Side-chain swaps in a minibinder against a HotDog ACOT-type protein

The target, a HotDog ACOT-type domain-containing protein from Victivallales: MSQSPEQLPFFLGSRLVKELDLGVGGNLYGGRMLDFTAEQAAIHAARCTGESHPVGYRFSEFYLTRPVKAGEILDFYAGKPEFGRSSVTFSIEARVGGERALRGECTFVAIGPDGRKKALKERKP

The starting binder, 67 residues long: GTYRLDIEPLDPEAFGVSFVPVFPVVEELIDDPDAPASFTIKLYKRDGHIFAKVTNEDGQTVVRRVD

Here is the predicted structure of the unmutated complex.
């Protein structure tokens, strides 16, 4: 098999796939994959911005590109973050043994106590 | 198949919803499971509940409660 596209530079974390995560067909259920990805993305967004509760604003162009089995480990990576006034955007991917299983782009926003967007505290790549 | 998903939480309360109950709504709009497909998913709050509005490439739309 040809080598997968180049891995994104920032390792975010890992997730063991368990039997309880599987769908009817014996593969990691798409909803669980998305939950794992959103969790890793939210943690990364918080660390990049210094915000304790960054809010998911958009999850774009998410592709689920191979089945994932119980016992496999998902490794999550992110691309270089891009900052707006109130937001951070980055590519994200999950890999099993170097082979990409998910890719996409995430945007998170900082929301103040009044429920409105607010300027980011920090912008750490 | 390979699916492209674009997900937009329209309300702050929708950002914490699990995708486990959302994915079946996407599956309602799958025409050919072996073909690539794209879906737009909007998550919003109405009457104290979270709803998913899912639209496929043909403009077919399904709305379901997901909380």
């Amino acid at each position: 098999m040809s080598q997968s596209p180049e891995q994104l530079p920032f390792f975010l974390g890992s997730r063991l796939v368990k039997e309880l995560d599987l769908g009817v067909g014996g593969n990691l259920y798409g909803g669980r994959m998305l939950d794992f990805t959103a969790e890793q993305a939210a943690i990364h967004a918080a660390r990049c911005t210094g915000e304790s509760h960054p809010v998911g604003y958009r999850f774009s162009e998410f592709y689920l590109t191979r089945p994932v089995k119980a016992g496999e480990i998902l490794d999550f990576y992110a691309g270089k973050p891009e900052f707006g006034r109130s937001s951070v955007t980055f590519s994200i991917e999950a890999r099993v043994g170097g082979e990409r299983a998910l890719r996409g782009e995430c945007t998170f926003v900082a929301i103040g106590p009044d429920g409105r967007k607010k300027a980011l505290k920090e912008r750490k790549p | 198949g390979t699916y492209r998903l674009d997900i937009e939480p329209l309300d702050p309360e929708a950002f914490g919803v699990s995708f486990v109950p959302v994915f079946p709504v996407v599956e309602e709009l799958i025409d050919d499971p072996d073909a690539p497909a794209s879906f737009t998913i909007k998550l919003y709050k109405r009457d104290g509940h979270i709803f998913a509005k899912v639209t496929n490439e043909d403009g077919q739309t399904v709305v379901r409660r997901v909380d």

The site spans the target's largely strand-forming stretch from Val55 to Thr65, a neighboring helix carrying Gly31, Leu34 and Asp35, and the loop residue Tyr29. The binder's first strand pairs with the target's strand through backbone hydrogen bonds, while its first helix meets the target's helix. All structures and outcomes here are computed predictions, and real binding may differ. Each round starts from the running best, initially the starting binder.

1. Q: What does Phe19Thr do in the binder's first helix?

A: It gives a poorer predicted binder and is dropped. Phe19 rests against the target's Gly31, Leu34 and Asp35, whereas threonine keeps only the backbone hydrogen bond to Asp35. Glycine leaves room on a helix surface, and threonine is probably too short to fill it.

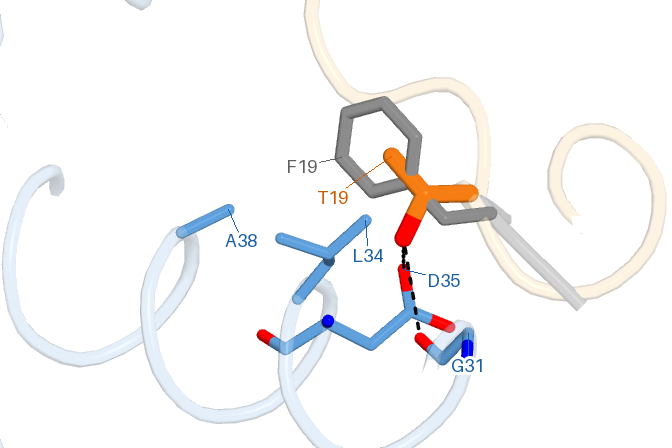
Phe19Thr, with the old side chain gray, the new one orange, and target Gly31, Leu34, Asp35 and Ala38 blue. Only one of the repeated predictions is pictured each time, with dashes for its possible hydrogen bonds; a bond that most other predictions lack is treated as absent in the text.

2. Q: How does Arg4Pro fare in the binder's first strand?

A: The swap is computed to be strongly unfavorable and is discarded. Arg4 lies against the target's Glu61 and Tyr63, forming a salt bridge with Glu61, but the variant cannot be placed reliably. Proline lacks a backbone NH and restricts the chain's shape, so it may disrupt the pairing strand.

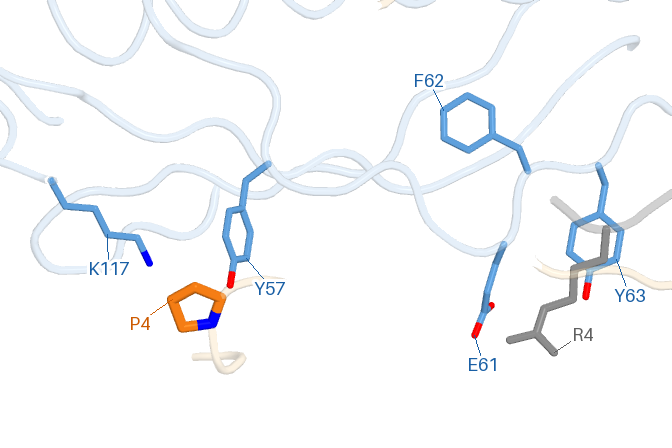
Arg4Pro laid onto the earlier design's pose, with target Glu61, Phe62 and Tyr63.

3. Q: What follows from Phe19Arg in the binder's helix?

A: This is a much poorer predicted binder, so the starting design stays. No dependable bound arrangement emerges. Arginine might seem suited to the target's Asp35, but its charged tip is probably a poor substitute for a ring over Gly31 and Leu34.

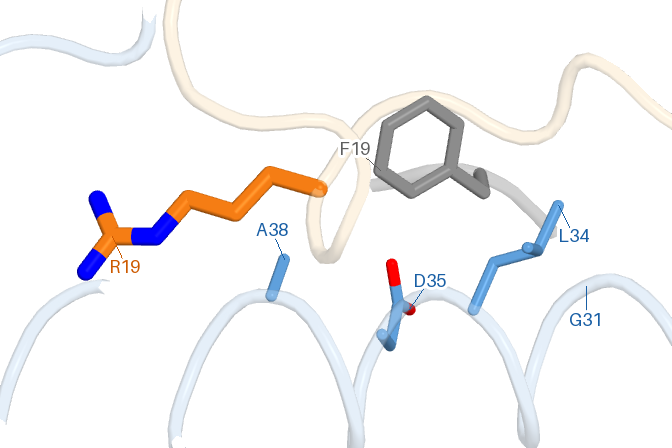
Phe19Arg laid onto the earlier design's pose, with target Gly31, Leu34 and Asp35.

4. Q: What happens with Pro9Phe in the binder's first strand?

A: The result is a much better predicted binder and becomes the running best. Proline touches only the target's Tyr57. Phenylalanine covers Gly56, Tyr57 and Phe59 and adds a backbone hydrogen bond with Tyr57. Elsewhere, binder Pro12 reaches target Ile111, while binder Phe19 loses its packing against target Asp35. The ring plausibly fills the space beside Gly56 as the backbone extends the strand pairing.

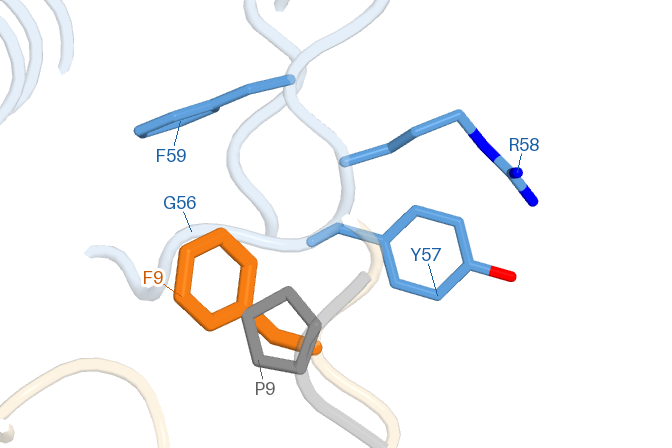
Pro9Phe with target Gly56, Tyr57, Arg58 and Phe59.

5. Q: What is the effect of Tyr3Arg, early in the same strand?

A: It is computed to be highly unfavorable and is not kept. Tyr3 shares a backbone hydrogen bond with target Leu64, and the variant has no trustworthy placement. Arginine could in principle make that bond too, so the contacts do not explain the result.

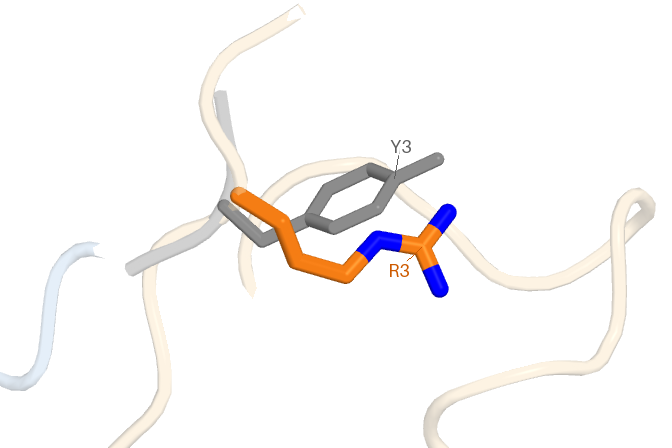
Tyr3Arg, with no target residue near enough to be drawn.

6. Q: How does the binder's helix take Phe23His?

A: The variant is a far poorer predicted binder and is set aside. Phe23 spreads across the target's Tyr29, Gly30, Gly31 and Leu34. With histidine, the binder's position becomes uncertain, suggesting that this patch prefers a larger, less polar ring.

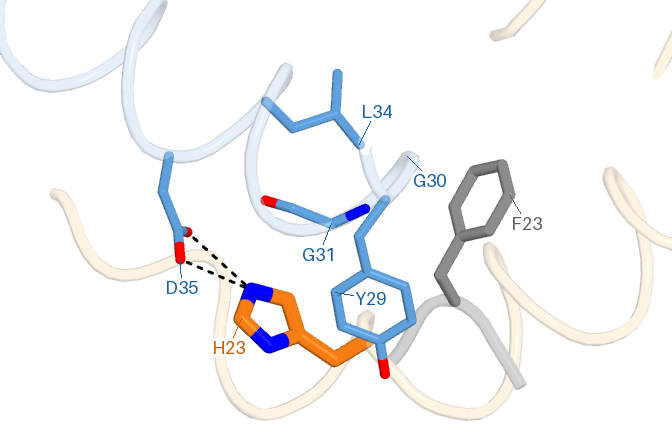
Phe23His with target Tyr29, Gly30, Gly31 and Leu34.

7. Q: What do Arg4Val and Phe9Leu do together in the binder's first strand?

A: The pair is computed to be strongly unfavorable, and neither swap is kept. Val4 still touches target Glu61 and Tyr63 but cannot form the salt bridge. Leu9 retains its backbone bond and packing with target Tyr57 but loses Gly56 and Phe59. Binder Asp6 gains a salt bridge to target Arg58. Either swap could be responsible for the decline.

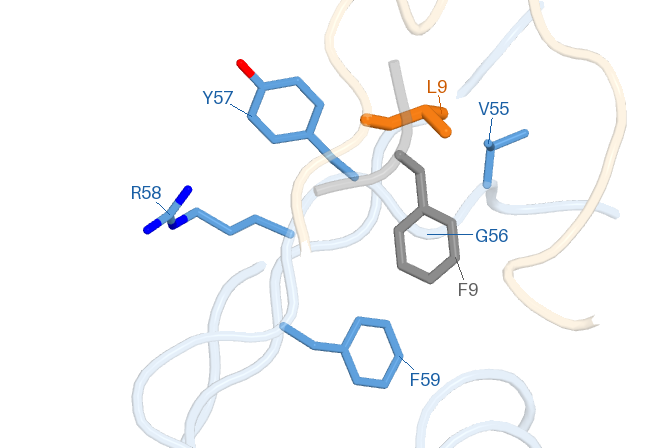
Phe9Leu with target Gly56, Tyr57 and Phe59.

8. Q: What about Phe19Leu in the binder's helix with Ser38Thr in its second strand?

A: They make a poorer predicted binder, leaving the running best unchanged. Leu19 keeps target Leu34 and the backbone bond to Asp35 but loses Gly31, which binder Val20 now touches. The bond between binder Tyr3 and target Leu64 also disappears. Binder position 38 makes no lasting target contact, so the missing ring is the likelier cause, though it is not isolated.

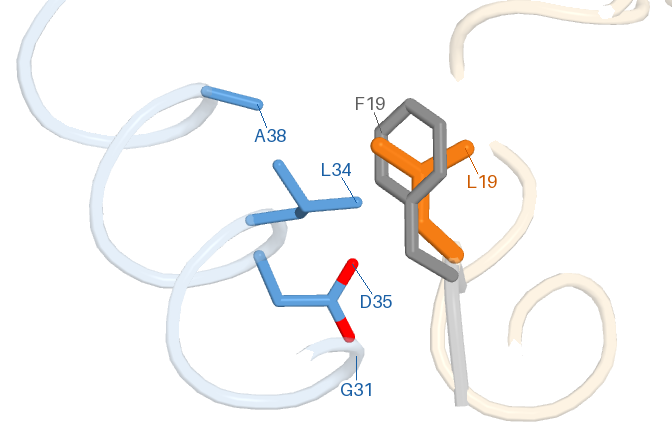
Phe19Leu with target Gly31, Leu34 and Asp35.

9. Q: How do Phe9Leu in the binder's strand and Phe23Arg in its helix combine?

A: The combination is computed to be very unfavorable and is dropped. The complex is too uncertain for new contacts to be read. Both swaps remove rings that cover target glycines, Gly56 for Phe9 and Gly30 and Gly31 for Phe23, and their effects cannot be separated.

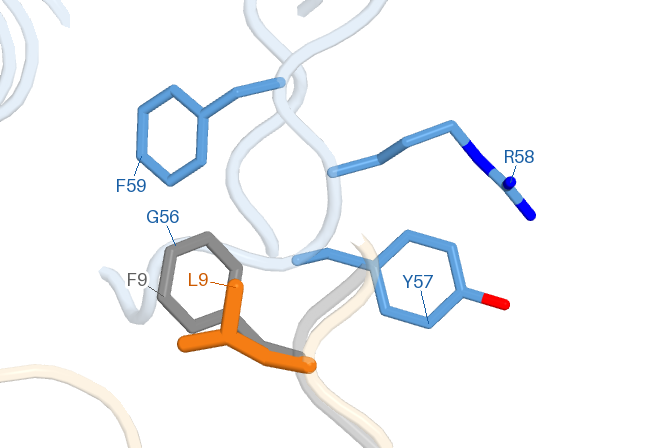
Phe9Leu with target Gly56, Tyr57, Arg58 and Phe59.

10. Q: What does Asp6His change in the binder's first strand?

A: Predicted binding is about the same, and Asp6 stays. Aspartate hydrogen-bonds to the backbone of target Glu61. Histidine instead leans on target Arg58 and Ser60 and bonds to Ser60, while binder Leu5 loses its backbone bond with Glu61. The gains and losses may cancel.

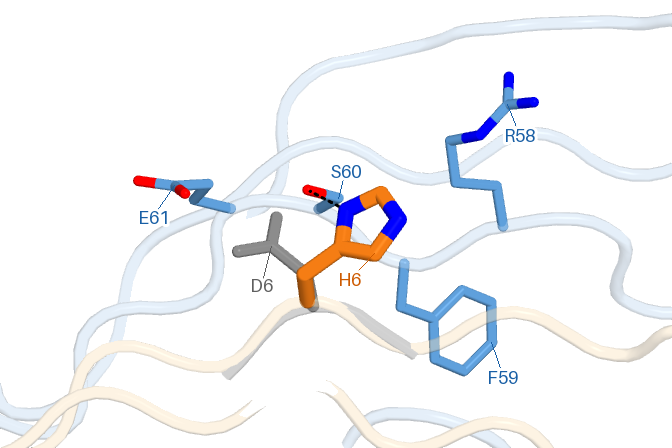
Asp6His with target Arg58, Ser60 and Glu61.

11. Q: How does Phe9Asn fare in that strand?

A: It yields a much poorer predicted binder, so Phe9 remains. Asparagine preserves the backbone bond and packing with target Tyr57 but gives up Gly56 and Phe59. Nearby contacts shift too, with binder Phe15 trading target Gly56 and Phe108 for Tyr57. Since the backbone bond survives, the ring's coverage probably supplies much of the gain in round 4.

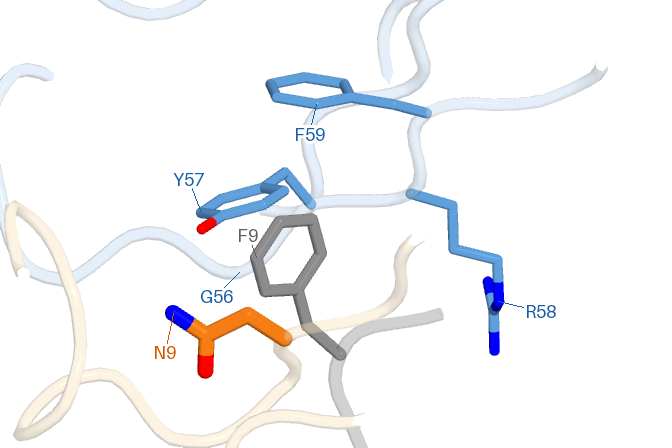
Phe9Asn with target Gly56, Tyr57 and Phe59.

12. Q: What comes of pairing Phe19Leu with Tyr44Phe, which sits in the binder's second strand?

A: This pairing is computed to be unfavorable and is not carried forward. Leu19 again loses target Gly31, although binder Val20 picks it up and binder Phe15 reaches target Ala38. Neither residue at binder position 44 engages the target steadily. The echo of round 8 points toward the shared Phe19Leu swap.

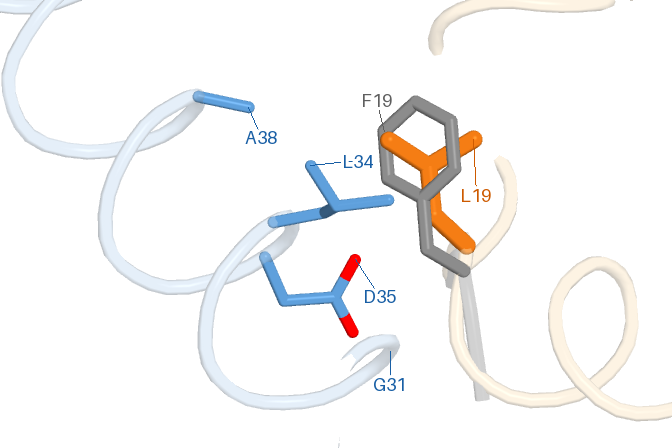
Phe19Leu with target Gly31, Leu34, Asp35 and Ala38.

13. Q: What happens when the binder's first strand takes Leu5Met and Ile7Glu?

A: A far poorer predicted binder results, and both swaps are discarded. Leu5 and Ile7 pair with the target's backbone and touch its Leu34 and Phe59, respectively. The variant finds no convincing bound position. A charge beside nonpolar Phe59 is a plausible cause, but methionine may contribute.

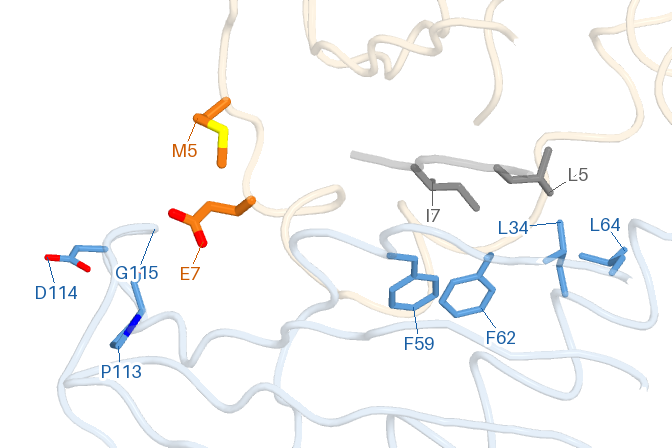
Leu5Met and Ile7Glu laid onto the earlier design's pose, with target Leu34, Phe59, Phe62 and Leu64.

14. Q: What is the outcome of Arg4Met in the same strand?

A: The swap is computed to be roughly neutral, and Arg4 stays. Methionine lies against target Glu61 and Tyr63 without the salt bridge. Binder Asp6 exchanges its bond to Glu61's backbone for a salt bridge with target Arg58. A long side chain may matter more than charge at position 4.

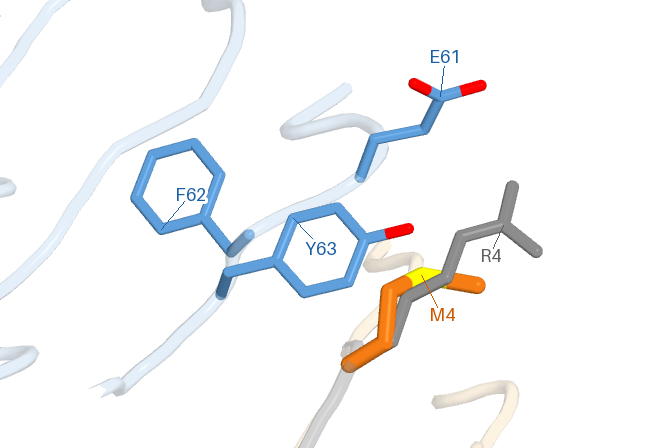
Arg4Met with target Glu61, Phe62 and Tyr63.

15. Q: What do Asp6Asn in the binder's strand and Pro24Lys in its helix do?

A: Together they give a better predicted binder, which becomes the running best. Asn6 keeps the bond to target Glu61's backbone and adds another hydrogen bond and packing with that residue, perhaps because charge repulsion is gone. Lys24 replaces proline's packing against target Tyr29 with a backbone hydrogen bond to it. Elsewhere, binder Arg4 bonds to target Tyr63, binder Phe19 gains packing against target Asp35 and Phe59, and binder Phe23 loses target Leu34. Neither swap can be credited alone.

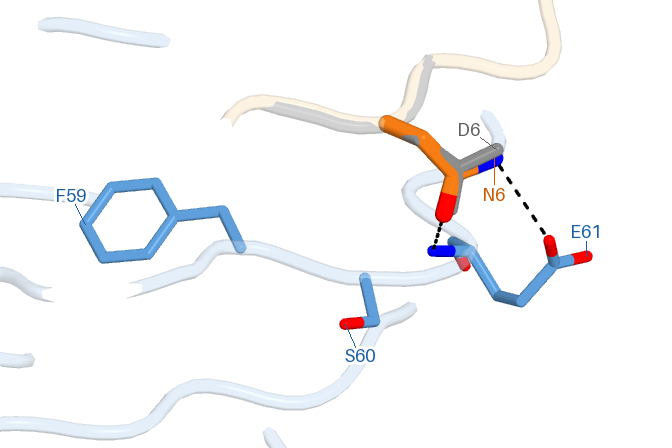
Asp6Asn with target Phe59, Ser60 and Glu61.

16. Q: How does Glu8Met fare in the binder's first strand?

A: It is a comparable predicted binder, and Glu8 is retained. Glutamate forms a salt bridge with target Arg58, whereas methionine only grazes target Tyr57 and Arg58. That bridge appears to add little, as is common for charge pairs exposed to water.

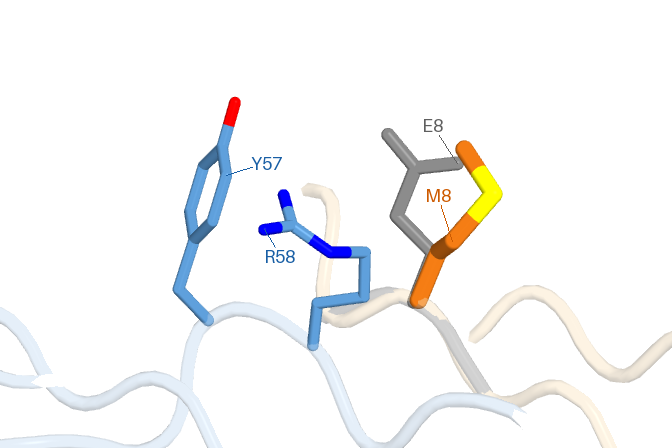
Glu8Met with target Tyr57 and Arg58.

The overall best design carries Asp6Asn, Pro9Phe and Pro24Lys. It is a much better predicted binder than the starting design, and its interface is modelled with confidence.

Its sequence: GTYRLNIEFLDPEAFGVSFVPVFKVVEELIDDPDAPASFTIKLYKRDGHIFAKVTNEDGQTVVRRVD

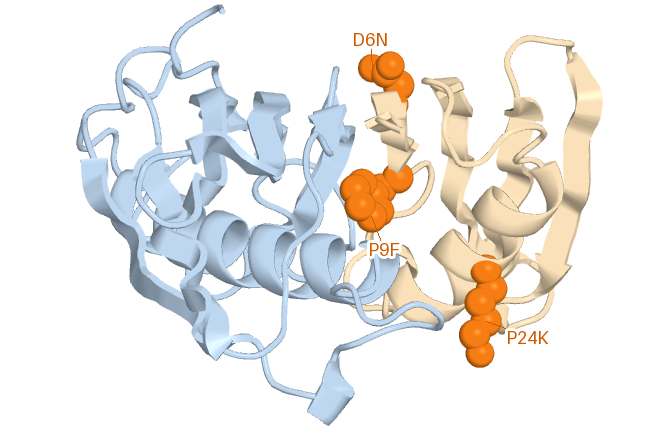
The whole final complex, with the target pale blue, the binder pale orange, and the side chains from Asp6Asn, Pro9Phe and Pro24Lys as orange spheres.

The predictions favor a binder strand that pairs with the target from Tyr57 to Leu64, together with phenylalanines over the target's glycines: binder Phe9 at Gly56, Phe19 at Gly31, and Phe23 at Gly30 and Gly31. Every variant with a smaller or more polar side chain at one of these three positions fares worse, though leucine appears only in paired swaps.

Along the binder's strand, the predictions favor keeping Tyr3, nonpolar Leu5 and Ile7, and a long side chain such as arginine or methionine at position 4. Asn6 and Lys24 are favored as a pair, while the salt bridges from positions 4 and 8 each seem dispensable. The predictions argue against proline at binder position 4, arginine at 3 or 19 and, less certainly, charges at 7 or 23.